Side-chain swaps in a minibinder against MraZ

The target is the bacterial transcriptional regulator MraZ.

Target sequence: MGKEAANNLLIGSYSARLDRSGRLKIPEKFRDIIEQSYGKDVFITSLTDEAVQLYPLAVWEQMTSIANEGALTLRPDVRRFLLRVNLKGSHHQIDAKGRVLISQTLREKARLNTEVEVIGLNNHLEIWNKEVLESIIEKRPLSEEDFENIARLVPRGKTE

Starting binder: SRAKEILQKLRDRFMSLFDAIGKLEDEDDKAKGFFALLNLIYFVDELKKIDFKSEEELQKAIAQIMGANPETFAKIAKAEQ

Predicted structure:
């Protein structure tokens, strides 16, 4: 971690399968990174009915710690968000075969079937129904204005 | 250091954007926005642990974080306006 920026990021996408019991076989490259960088404990939840999110437990704990800082702890909307994702989610362990259970409720809401797409988003994974994912990708592309707005989020070296 | 000053300013900016996300009417957009901000702040804190050799190296690392979910970041940026 002290040598170069972000070498242990979860990047890319892989097709994967759910077995009859609802266990996801985590793509090997993602499994290796998660276990080596964080361990076998994960938190699995959903933000919306579009997909399931899988977080290394340490990442989830740090994110919730950030949500408890300062004035954020007083915001009813942030508190309601945390309740929503924790109510839907639960702690799991990656087993010896590299599998992890996704609850029936989460699978049904995200319409997960036997074949899914697993997408790396740097510090967590998203699990998607392939057809749902394809429909999202075909939505409107980002405009030039959208990219200009994103660029404004990043501080520059100006002193103005 | 210069890198830590830039990263702290970025962190403060992301913390300030919770107000804008809280104004969104769609609950799914709000959930995505809150998660995106928490995730960005998580990465800013991780980047603060790195001893960057140049501002160029720092800006590259920031761009990688921002590129992970550009649709969500576009909504955050627009809501801030």
């Amino acid at each position: 971690m002290g040598k170069e920026a972000a070498n242990n990021l979860l990047i890319g996408s892989y097709s994967a399968r759910l077995d009859r019991s609802g266990r996801l076989k985590i793509p090997e490259k993602f499994r290796d990174i998660i276990e080596q960088s964080y361990g076998k404990d994960v938190f699995i939840t959903s933000l919306t009915d579009e997909a399931v999110q899988l977080y290394p437990l340490a990442v989830w704990e740090q994110m919730t710690s950030i949500a408890n800082e300062g004035a954020l702890t007083l915001r009813p909307d942030v508190r309601r968000f945390l309740l929503r994702v924790n109510l839907k989610g639960s702690h799991h362990q990656i087993d010896a075969k590299g599998r992890v259970l996704i609850s029936q409720t989460l699978r049904e809401k995200a319409r997960l079937n036997t074949e899914v797409e697993v997408i790396g988003l740097n510090n967590h994974l998203e699990i998607w129904n392939k057809e749902v994912l394809e429909s999202i990708i075909e939505k409107r592309p980002l405009s030039e204005e959208d990219f200009e707005n994103i660029a404004r989020l990043v501080p520059r070296g100006k002193t103005e | 250091s210069r890198a830590k000053e830039i990263l702290q300013k970025l962190r403060d900016r992301f913390m300030s954007l919770f107000d804008a996300i809280g104004k969104l009417e769609d609950e799914d957009d709000k959930a995505k926005g809150f998660f995106a901000l928490l995730n960005l702040i998580y990465f800013v804190d991780e980047l603060k642990k790195i001893d960057f050799k140049s501002e160029e190296e720092l800006q590259k690392a920031i761009a990688q974080i921002m590129g992970a979910n550009p649709e969500t970041f576009a909504k955050i940026a627009k809501a801030e306006q």

All structures and binding outcomes here are computed predictions, not measurements.

1. The first swap, K78T, brings no predicted change in binding from the starting design, our initial baseline. Lysine and threonine alike only graze target N149 from binder helix 4, so there seems little to gain or lose. K78 stays.

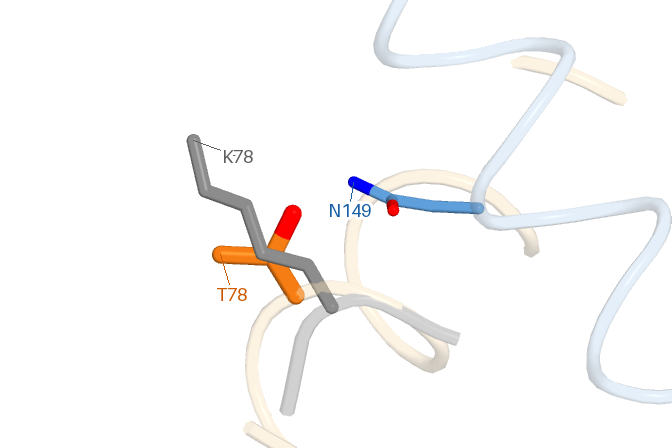
K78T beside target N149, with the old side chain in gray, the new one in orange and the target residue in blue. Each close-up shows one of several predicted models, with close polar atoms joined by dashes; the discussion ignores those that don't recur across predictions.

2. According to the model, A77L leaves binding essentially unaffected. The helix 4 alanine rests against target N149 and L153, and leucine reaches I150 as well. Binder A74 loses its own contact with I150, however, so the larger side chain may mostly redistribute the packing. The swap is not kept.

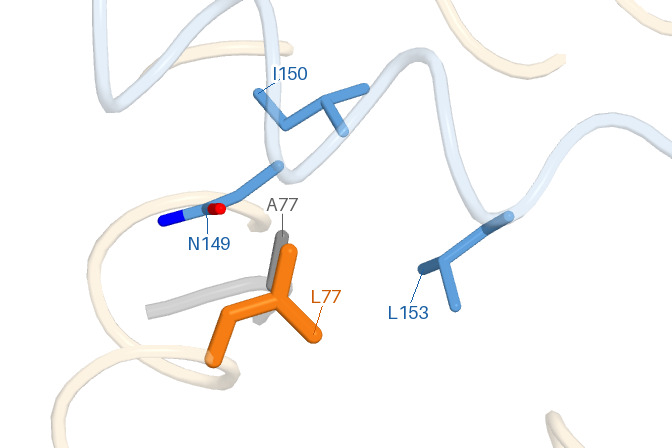
A77L with target N149, I150 and L153.

3. Relative to the baseline, F43Y makes a poorer predicted binder. On helix 2, phenylalanine lies against target loop residues L9, N122 and N123. Tyrosine trades L9 for M1 and hydrogen-bonds to the N123 backbone, while binder R11 loses its salt bridge to target E69 and binder L38 leaves target I66. Accommodating the hydroxyl may disturb the wider fit. F43 stays.

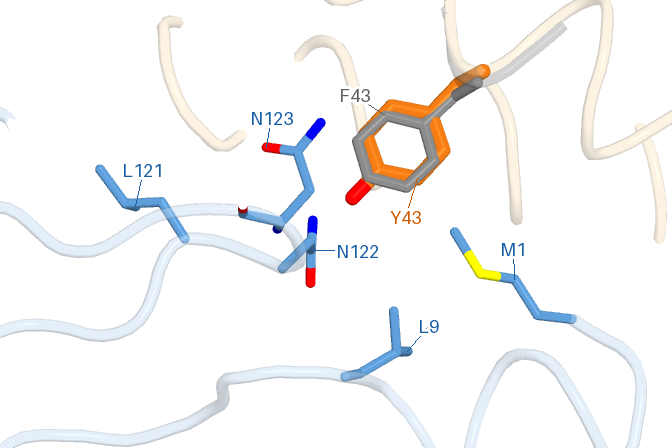
F43Y with target M1, L9, L121, N122 and N123.

4. For F34A, the prediction is no real change from the baseline. The helix 2 ring covers target D77, V78 and F81, whereas alanine reaches only F81. New contacts elsewhere, including a hydrogen bond from the backbone of binder G22 to target D77, may compensate. The baseline stands.

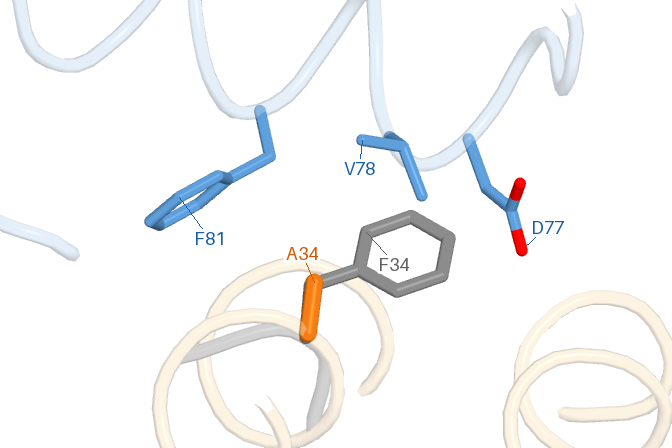
F34A with target D77, V78 and F81.

5. In the model, L38K sharply decreases binding. Leucine sits midway along helix 2, against I66 and A67 on a target helix. The lysine variant cannot be placed reliably on the target, so there are no new contacts to read, but the likely cost is burying a charge against a nonpolar surface. L38 stays.

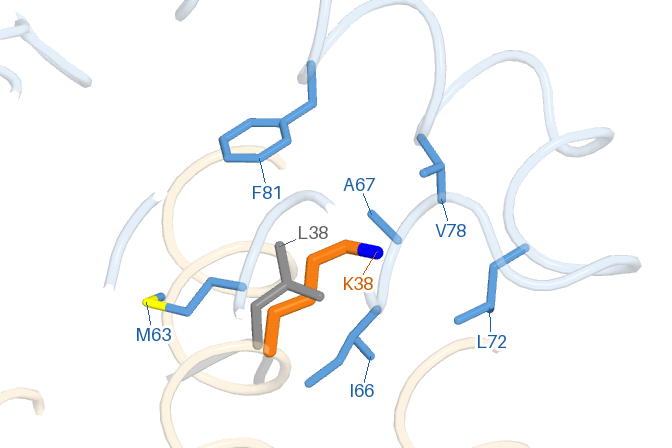
L38K with target M63, I66, A67, L72, V78 and F81.

6. Compared with the baseline, N69Y makes a better predicted binder. Asparagine, in the loop before helix 4, has no consistent partner, and tyrosine only brushes target H124. The gain may therefore be indirect: binder L38 picks up target M63, and binder N39 and Q59 hydrogen-bond to target Y55 and the P155 backbone, respectively, although helix 4 gives up some packing. Y69 joins the baseline.

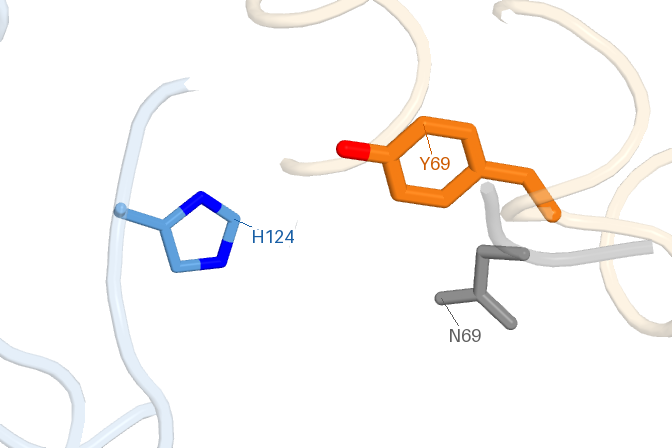
N69Y with target H124.

7. With A31L, predicted binding is level with the new baseline. Alanine on helix 2 touches target F81, and leucine extends to L47 and R84 too. Meanwhile, binder D28 loses its salt bridge to that arginine, which may offset the extra packing. A31 stays.

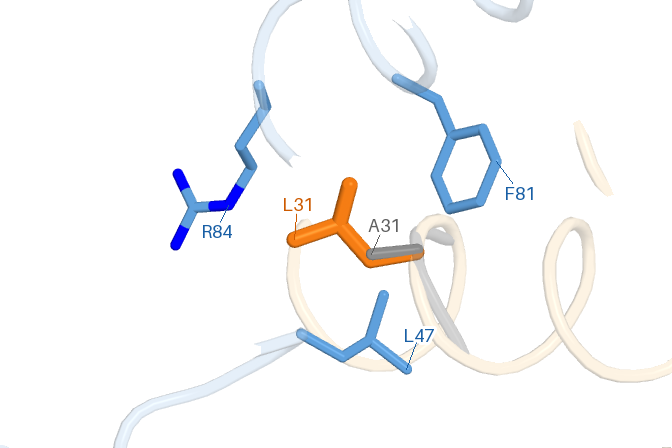
A31L with target L47, F81 and R84.

8. The model has D28L decreasing binding. Aspartate, early in helix 2, touches target T48 and pairs with R84; leucine keeps only T48. That salt bridge also disappears in step 7 at no net cost, so it may not be the whole explanation. A greasy side chain may simply suit this polar spot less well. The swap is dropped.

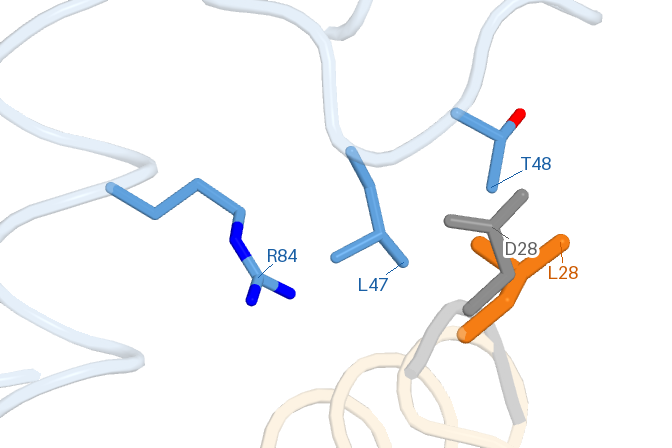
D28L with target L47, T48 and R84.

9. Relative to the baseline, Y69T is expected to make a poorer binder. Threonine loses the light touch on target H124, and the shifts of step 6 reverse: the contacts gained with target M63, Y55 and P155 go, and helix 4 recovers its earlier packing. This suggests that the large ring favors a seating that neither small polar residue supports. Y69 stays.

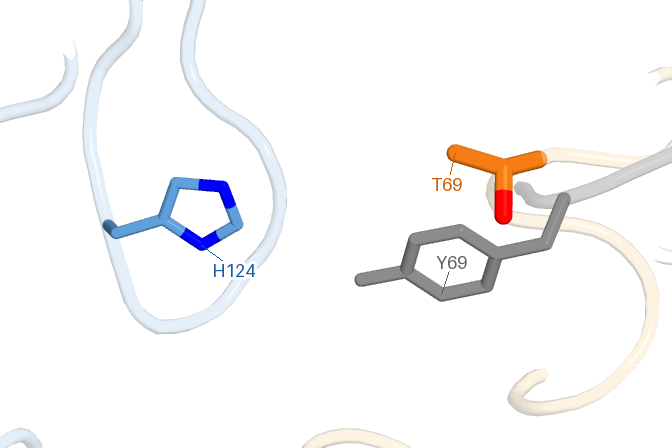
Y69T with target H124.

10. For P70K, the computed result is about the same as the baseline. Proline at the start of helix 4 meets target L142 and D146. Lysine keeps L142 and reaches I150, presumably through its aliphatic stem, while binder A74 takes up target D146. It looks like an even exchange, and P70 stays.

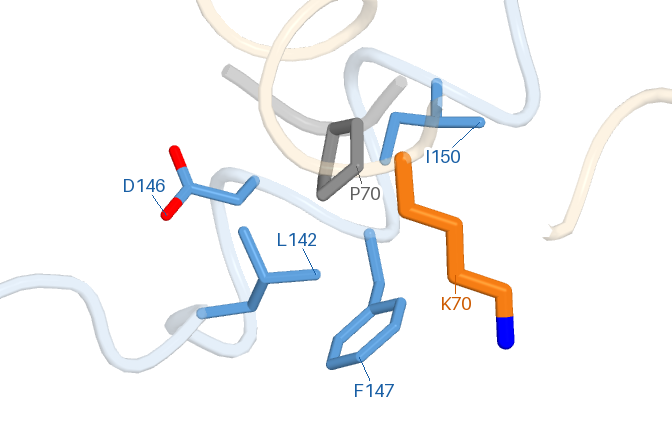
P70K with target L142, D146, F147 and I150.

11. According to the model, A31D leaves binding about where it is. Aspartate retains alanine's contact with target F81 and forms a salt bridge to R84, but binder D28 loses its own. The arginine appears just to change partners, and the swap is not carried forward.

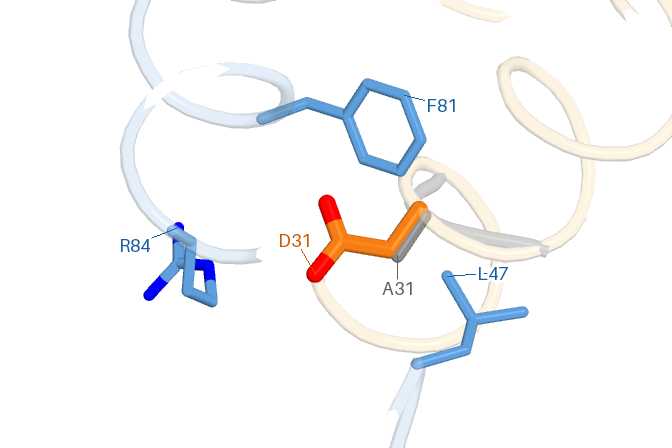
A31D with target L47, F81 and R84.

12. Against the baseline, F35I makes an equivalent predicted binder. The helix 2 phenylalanine lies among target L47, Y55 and F81. Isoleucine holds L47 and F81 and exchanges Y55 for W60 and M63, suggesting that this patch accepts hydrophobic bulk with or without a ring. F35 stays.

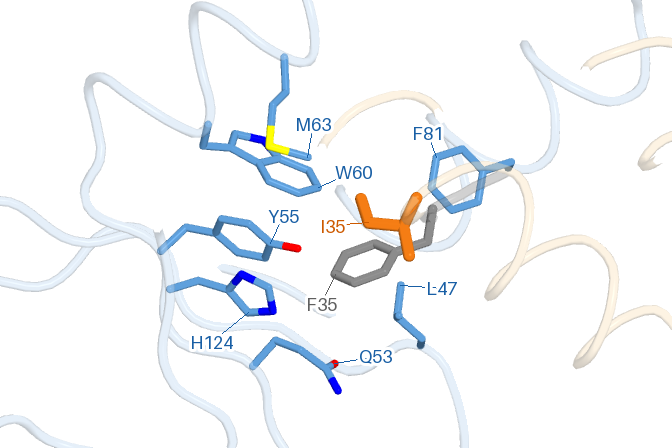
F35I with target L47, Q53, Y55, W60, M63, F81 and H124.

13. F43D is a predicted improvement on the baseline. Aspartate gives up the ring's packing against target L9, N122 and N123 for a hydrogen bond to N123. Binder Q64 also gains contact with target I11 and a backbone hydrogen bond to N122. Since tyrosine hydrogen-bonds here too yet fares worse, the advantage may lie in being small as well as polar, letting helix 3 settle against the target. D43 joins Y69 in the baseline.

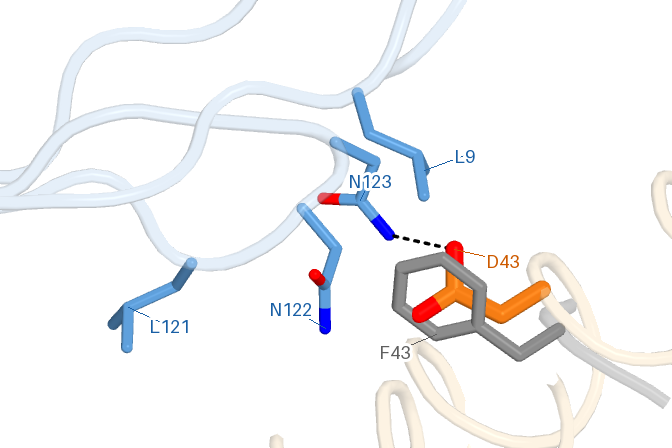
F43D with target L9, L121, N122 and N123.

14. In the model, Y42H has little effect on binding. Tyrosine on helix 2 rests against target V59, Q62, M63 and N123. Histidine keeps the packing with V59, Q62 and M63 and hydrogen-bonds to Q62 and N123. Such bonds replace ones to water, which may explain the lack of gain. Y42 stays.

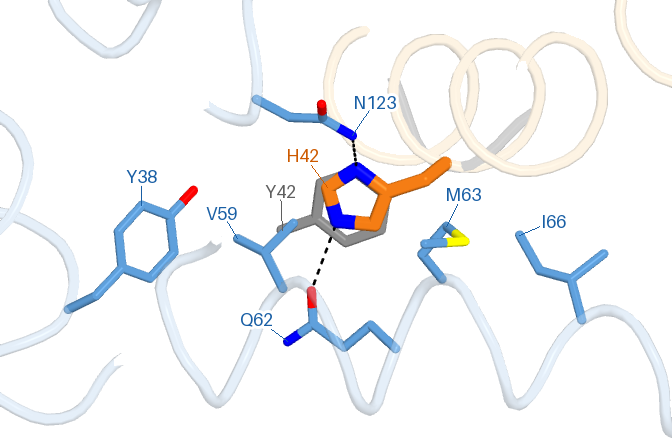
Y42H with target Y38, V59, Q62, M63, I66 and N123.

15. Relative to the baseline, D28E gives a comparable predicted binder. In this baseline, aspartate touches target T48 without a bridge to R84. Glutamate keeps that contact and brings its charge near target E50, apparently at little cost. D28 stays.

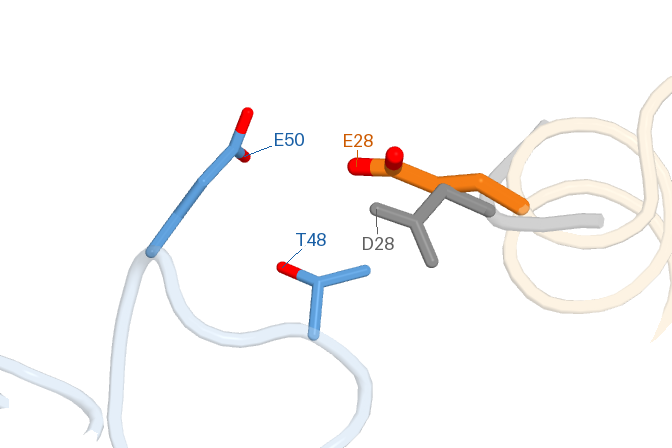
D28E with target T48 and E50.

16. K32E brings no appreciable change in predicted binding. Both side chains lie against target L47 and T48 from helix 2. Lysine pairs with target E50 but sits near the positive R140; glutamate removes that repulsion, loses the salt bridge and faces E50 instead. With such mixed surroundings, neither charge seems preferred. K32 stays.

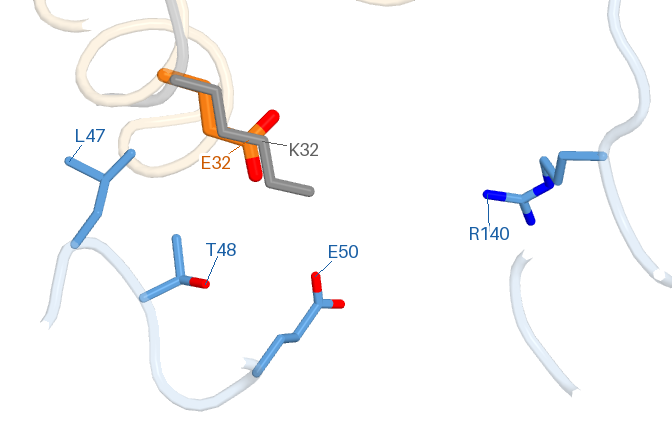
K32E with target L47, T48, E50 and R140.

The best design in the series carries N69Y/F43D. It ranks far above the start in predicted binding, and its interface is modelled with confidence.

Final binder: SRAKEILQKLRDRFMSLFDAIGKLEDEDDKAKGFFALLNLIYDVDELKKIDFKSEEELQKAIAQIMGAYPETFAKIAKAEQ

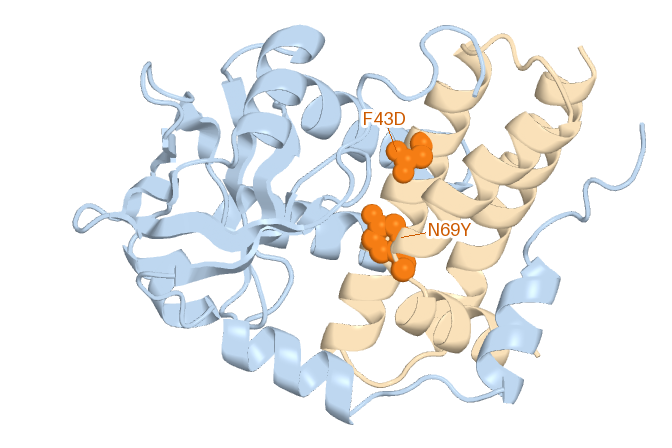
The whole final complex, with the target in pale blue, the binder in pale orange and the side chains changed by N69Y/F43D as orange spheres.

Against MraZ, the predictions favor a largely hydrophobic face on binder helix 2, with F35, L38 and I41 covering target L47, Y55, M63, I66 and F81, and binder N39 hydrogen-bonding to target Y55 and N123. Helix 1, not varied here, adds nonpolar packing and salt bridges to target E69 and R75, while helix 4 covers target L142, I150 and L153.

The favored binder side chains are leucine at 38, a small polar one such as aspartate at 43, tyrosine at 69 and an acid at 28. There is latitude at 31, 32, 34, 35, 42, 70, 77 and 78, where the swaps tried make little predicted difference even when they add contacts. The predictions argue against lysine at 38 above all, and also against tyrosine at 43, leucine at 28 and a small polar residue at 69.